The starting design was a 112-residue nanobody, modelled against a DUF3887 domain-containing protein from Oleiagrimonas sp. Its CDR1 loop lay along a target strand and reached onto neighbouring helical residues, with CDR2 and CDR3 also touching the site.

Target sequence: RSRQENPMIRTQTLVISAAILSLAVTALPSRAAESARSVATCKARSGQMFDALVKKDYGKARAHFGTKMRKQFSVDRIRSVWNTLNKQAGAYKSRGLATAHAEKDFLLVSTPLKFVKGPVHAAVACDSKGRIIGLRLIPTGSAR

Starting nanobody: EVQLVESGGGLVQAGGSLRLSCVASGIISFGFTMAWYRQPPGNERDWVATIGPESTDYADSVKGRFTVSRDNAKNTLYLQMNSLEPEDTATYYCWDPYFKIWGQGTLVTVSS

This is the structural model for those sequences.
Amino acid sequence: RSRQENPMIRTQTLVISAAILSLAVTALPSRAAESARSVATCKARSGQMFDALVKKDYGKARAHFGTKMRKQFSVDRIRSVWNTLNKQAGAYKSRGLATAHAEKDFLLVSTPLKFVKGPVHAAVACDSKGRIIGLRLIPTGSAR
Amino acid sequence: EVQLVESGGGLVQAGGSLRLSCVASGIISFGFTMAWYRQPPGNERDWVATIGPESTDYADSVKGRFTVSRDNAKNTLYLQMNSLEPEDTATYYCWDPYFKIWGQGTLVTVSS
Repeated sequence: RSRQENPMIRTQTLVISAAILSLAVTALPSRAAESARSVATCKARSGQMFDALVKKDYGKARAHFGTKMRKQFSVDRIRSVWNTLNKQAGAYKSRGLATAHAEKDFLLVSTPLKFVKGPVHAAVACDSKGRIIGLRLIPTGSAR
Repeated sequence: EVQLVESGGGLVQAGGSLRLSCVASGIISFGFTMAWYRQPPGNERDWVATIGPESTDYADSVKGRFTVSRDNAKNTLYLQMNSLEPEDTATYYCWDPYFKIWGQGTLVTVSS
């Protein structure tokens, strides 16, 4: 009589395992989610590089360079580039909002930089792991 | 302003070598994609080679003979051309796909 109320309803507790395992499998990131994380990483690292350059911490400015870029863009080289830019464009003032997107073979971050003599457009390229592999510094209005 | 200027063209005998240069001015540029094209006399402009941040690629007709490279410190793109053939005679242009600009070109003439 009290046996039939012991309804193996507890078996319902056993059902949980399969659903949880299925959910764990669906937790794998999609290509779109991985691309978005990589773009966000490149954007963050681009900003960190400029913050370090402003502080004249050239070691930190190179922290996220890919292997080829580290070899070709030494502390002395990046210091020279930054100093030259400040001589030509005047003192650095601020940076505006970065925009970022994926290109075919790299990630691109575009950042407007404000200097005393005028704006400079910065473009930072990253690989799929968010390592910085390219840099362009372009005085605005000189595109032709 | 951003400008691309090619140099290094000239007259060379078949089997010879030349190195072309493309200097970018008005910009500081490291690692961005650049390309070489060529325009044979009386023909359309043909792709030759591309250098990107992590890779290079070549037209089948030049593989093994031409090498694209760059010196980021000098803002200079190079095309090393070896084992030149009369069919390589063309005006060679560098191309910046980001700014969508061409250089003025440098003429290469390969004689038999």

All structures and outcomes described here are unverified predictions, computed rather than measured. Residues are numbered sequentially along each chain, not by an antibody scheme. Each mutant was made from, and compared with, the best design so far.

The first mutant was I28K/F99S. In CDR1, I28 had rested against target V81 and L137, sharing a backbone hydrogen bond with the latter, while F99 in CDR3 had covered target R136 and I138. Predicted affinity was far lower than for the starting design, and no reliable pose emerged. Losing two hydrophobic side chains probably mattered, although their contributions could not be separated.

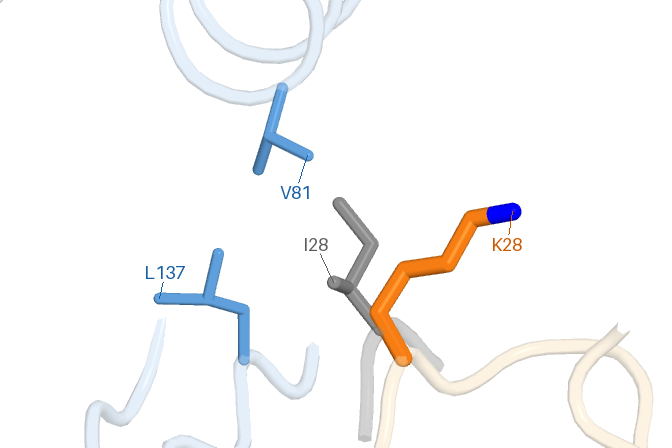
I28K beside target V81 and L137, with the old side chain in gray, the new one in orange and target residues in blue. Each close-up shows one of several predicted models, with close polar atoms joined by dashes; only those that persist from model to model count as bonds in the text.

I27W/F30S changed two CDR1 residues. I27 had touched target R136 and I138, and F30 had leaned on target F73 and V81 while its backbone bonded to L135. With these swaps in place, the binder was predicted to underperform the starting design by a wide margin. It could not be placed with confidence. Serine may have left the hydrophobic patch uncovered, or tryptophan may have been too bulky.

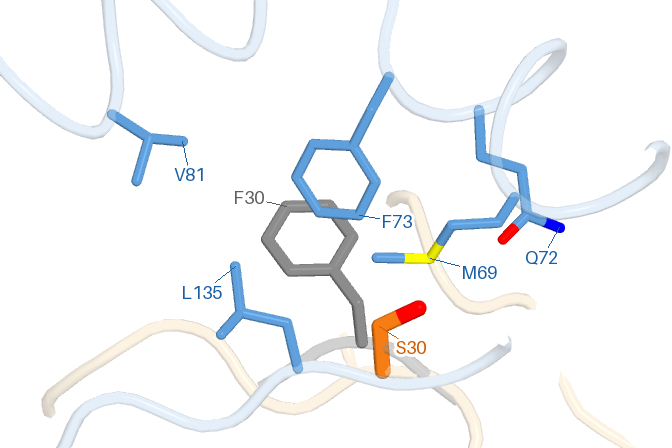
F30S near target F73, V81 and L135.

The I28L/Y98F swaps altered the isoleucine facing target V81 and L137 and the CDR3 tyrosine hydrogen-bonded to target H121. They were predicted to be detrimental to binding, and the pose was uncertain. Removal of the tyrosine hydroxyl and the different branching of leucine were both possible causes.

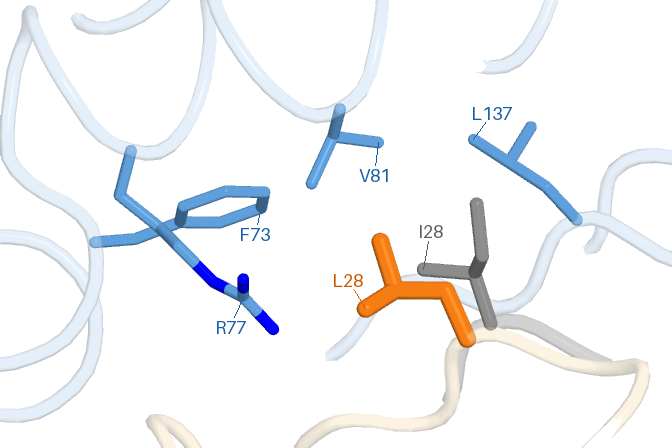
I28L among target F73, R77, V81 and L137.

F30R/Y98H replaced the ring lying on target F73 and V81, together with the partner of target H121. Computed affinity fell far below that of the starting design, with no dependable pose. A charged arginine would plausibly suit the hydrophobic patch poorly, but the histidine could have contributed too.

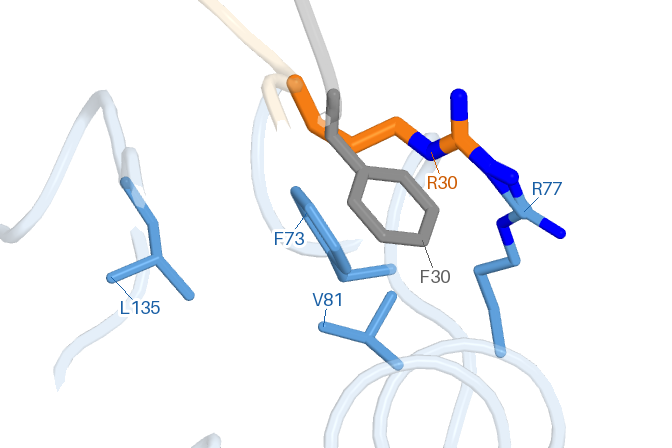
F30R with target F73, R77, V81 and L135.

The single swap F32K concerned a CDR1 ring that had lain across the target's strands, on L108, A123, A125, G134, L135 and R136. With lysine in place, the binder was expected to perform far worse than the starting design. No convincing complex was obtained, probably because this largely nonpolar surface, bordered by an arginine, offered nothing to compensate a buried positive charge.

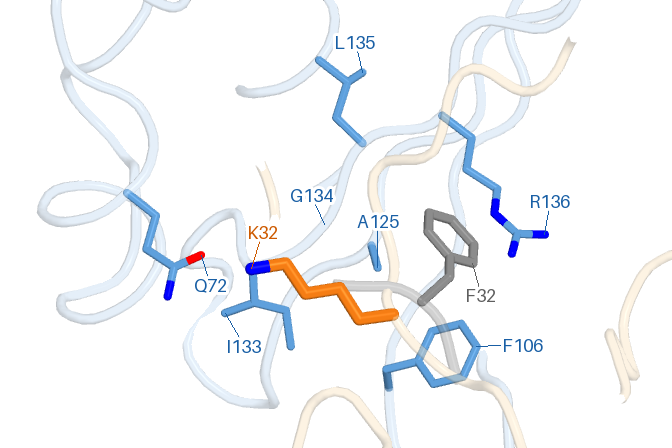
F32K laid onto the earlier design's pose, near target A125, G134, L135 and R136.

G31N added a side chain in CDR1, where glycine had only grazed target I133 and G134. The swap was predicted to benefit binding, and this mutant became the best design so far. N31 formed hydrogen bonds to target Q72 and the backbone of I133, and binder F30 gained contact with target R77. The amide seemed to bridge a helix and a strand, which may have steadied the loop.

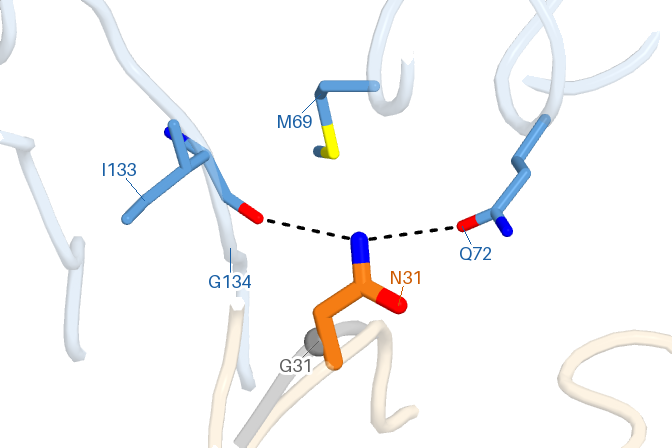
G31N beside target M69, Q72, I133 and G134.

N31S then shortened the side chain bonded to target Q72 and I133. Predicted affinity was lower than for the best design so far, so asparagine stayed. Serine, like glycine, merely brushed target I133 and G134, suggesting that polarity alone was insufficient without the reach of the amide.

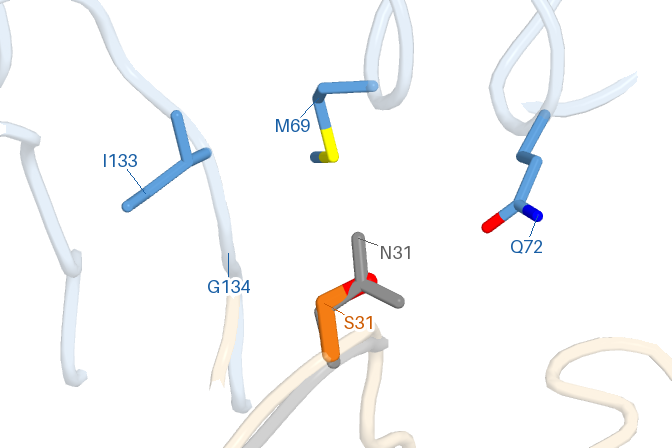
N31S beside target M69, Q72, I133 and G134.

In S29Q/P53G, the original CDR1 serine had lain against target R136 and hydrogen-bonded to it, and the CDR2 proline had rested on target F106 and I133. With both swaps, the modelled binder fell far short of the best design so far. Q29 kept the serine's contacts and binder F99 gained packing on R136, but G53 only skimmed target K68. Loss of the proline's packing and rigidity was a likely cause, though a cost from glutamine could not be excluded.

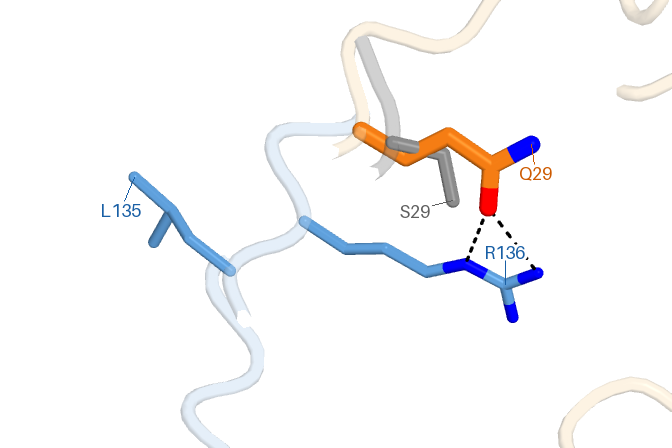
S29Q next to target L135 and R136.

T33S removed a methyl group from a CDR1 residue in marginal contact with target F106. It was predicted to be roughly neutral for binding and was not carried forward. Serine made only glancing contacts with target M8, F106 and R136, so the methyl group probably contributed little.

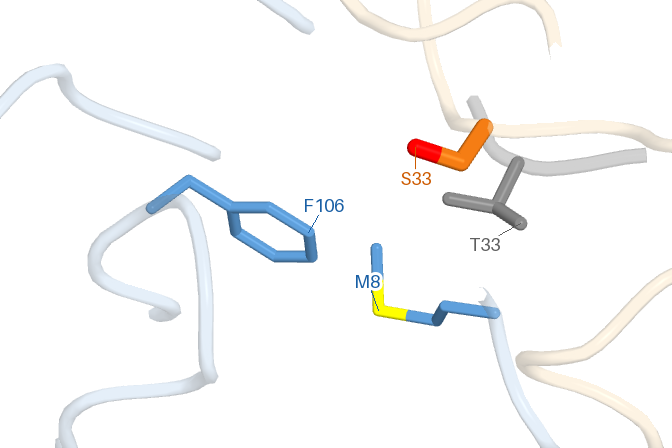
T33S near target M8 and F106.

F32M exchanged the ring that now covered target L108, A123 to A125 and G134 to R136. Predicted affinity rose above that of the best design so far, and the swap was kept alongside N31. Methionine retained these contacts except for L108 and V124. Binder P53 gained packing on target A125 and binder A73 a backbone hydrogen bond to target R77, while N31 lost its bond to target Q72. The contacts did not clearly explain the gain, but methionine, flexible like lysine yet nonpolar, may have fitted the surface better than a rigid ring.

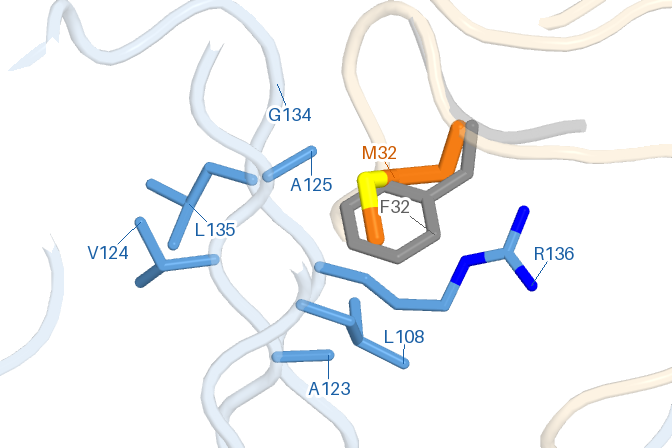
F32M over target L108, A123 to A125 and G134 to R136.

I28F/F30P affected both residues that paired with the target strand's backbone, at L137 and L135. The side chain of I28 had met target V81 and L137, and that of F30 target M69, F73 and R77. The swaps were predicted to be highly detrimental, and the binding mode was left unresolved. Proline lacks an amide hydrogen and may have disrupted the pairing, while phenylalanine may have crowded position 28.

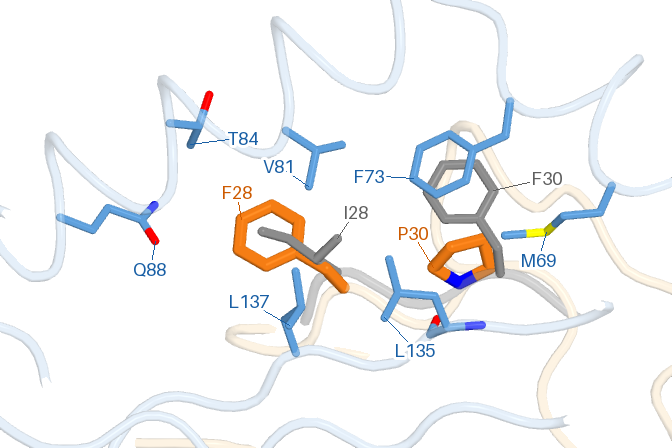
I28F/F30P among target M69, F73, V81, L135 and L137.

I27T/S29G trimmed two side chains resting on target R136, of which the serine had also supplied a hydrogen bond. With these swaps, the binder was predicted to greatly underperform the best design so far. T27 bonded to the backbone of target L137, but G29 scarcely reached L135 and R136. Binder P53, S55 and A73 also lost contacts with target A125, D105 and R77, respectively, suggesting a wider loosening that the new bond could not offset.

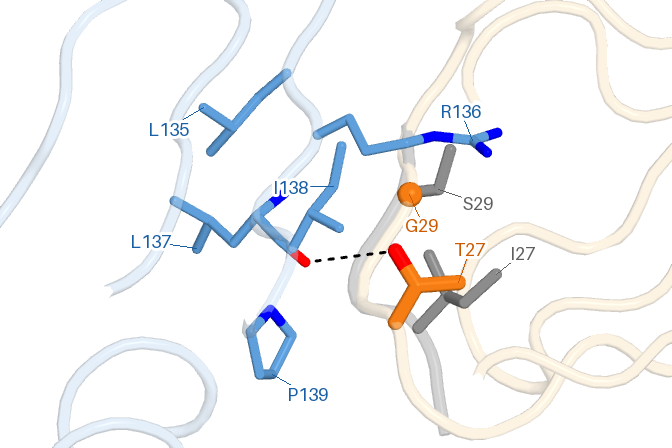
I27T/S29G along target L135 to P139.

I28L/F99E revisited the isoleucine on target V81 and L137 and replaced the ring then touching target H121, R136 and I138. The pair was predicted to be beneficial, and both swaps were carried forward. In a shifted pose, E99 formed a salt bridge with R136 and lay against I138, while L28 kept its L137 contacts but left V81. Binder S29 lost its hold on R136, and binder A73 its bond to target R77. Charge pairing was a plausible source of the gain, especially as I28L had appeared in an unfavourable mutant, but neither swap was tested alone.

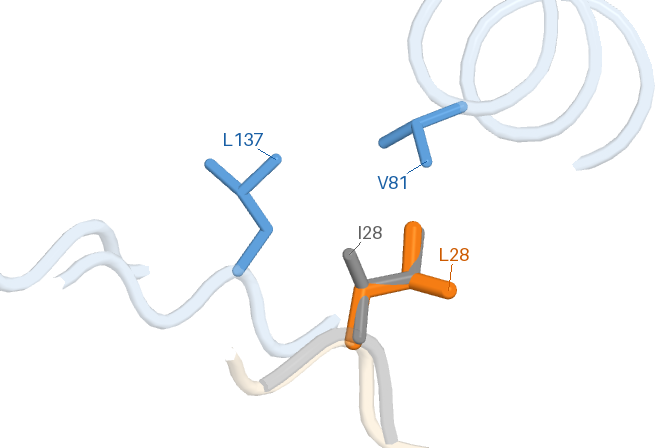
I28L beside target V81 and L137.

In I27N/S29E, the isoleucine had covered target R136 and I138, whereas the serine by then only brushed L135 and R136. Computed affinity was far below that of the best design so far. N27 touched only I138, and E29 lay on R136 without forming a salt bridge. Binder L28 gained contact with target L85, and binder E54 lost contact with target D105. Reduced hydrophobic cover at position 27 or an unpaired charge at 29 may have been responsible.

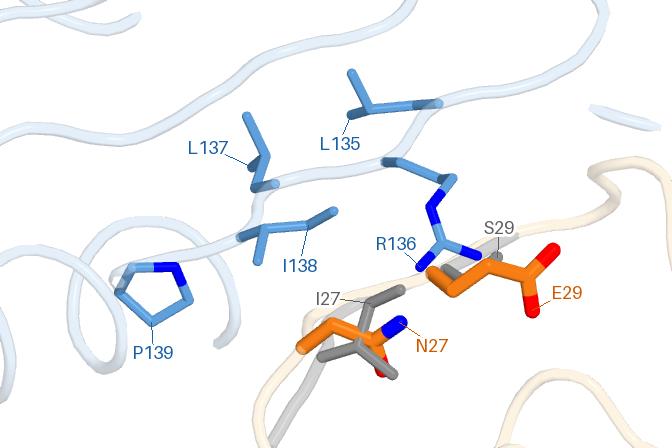
I27N/S29E along target L135 to P139.

L28I/G52R restored isoleucine where leucine had held target L137 and replaced a CDR2 glycine that had no consistent target contact. With both in place, the binder was predicted to outperform the best design so far, and they were kept. I28 regained target V81, R52 lay against target K104 and F106, and binder E54 lost its packing on target D105. The added packing, from either swap or both, presumably outweighed the repulsion between R52 and K104.

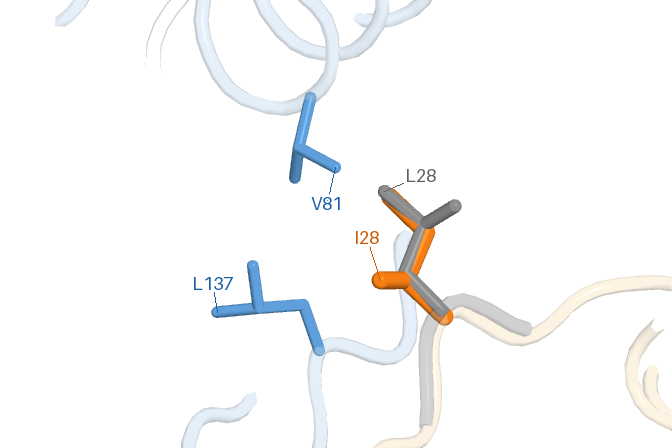
L28I beside target V81 and L137.

The best design overall thus carried G31N/F32M/G52R/F99E. It had a confidently modelled interface and was predicted to bind far better than the starting design.

Final nanobody: EVQLVESGGGLVQAGGSLRLSCVASGIISFNMTMAWYRQPPGNERDWVATIRPESTDYADSVKGRFTVSRDNAKNTLYLQMNSLEPEDTATYYCWDPYEKIWGQGTLVTVSS

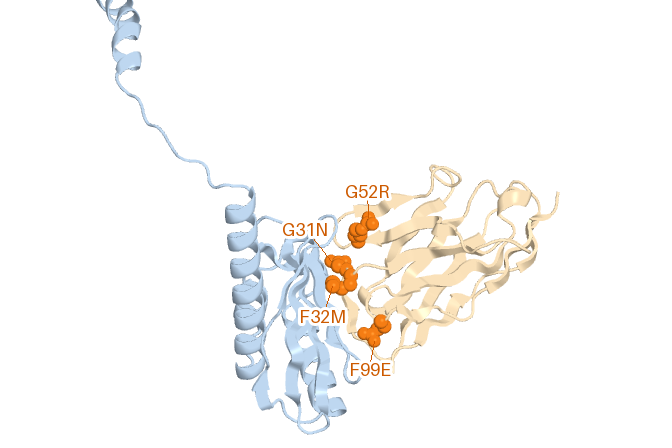
The final complex, with the target in pale blue, the binder in pale orange and side chains that differ from the start as orange spheres.

Taken together, the predictions favoured a binder whose CDR1 backbone paired with target L135 and L137, supported by hydrophobic side chains: isoleucine at 27, isoleucine or leucine at 28, phenylalanine at 30 and methionine at 32. Position 31 favoured asparagine, able to reach target Q72 and the I133 backbone. The preferences at 31 and 32 were the best supported, because single swaps isolated them.

Around this core, paired swaps pointed to arginine at 52 and proline at 53 against target F106, and to glutamate at 99. In the final model, however, E99 only packed against target I138, leaving the salt bridge with target R136 to binder D96. The predictions disfavoured lysine at 32 and glycine or serine at 31. They also went against combinations that put polar residues at 27, 28 or 30, aromatic bulk at 27 or 28, proline at 30, or glycine at 29 or 53.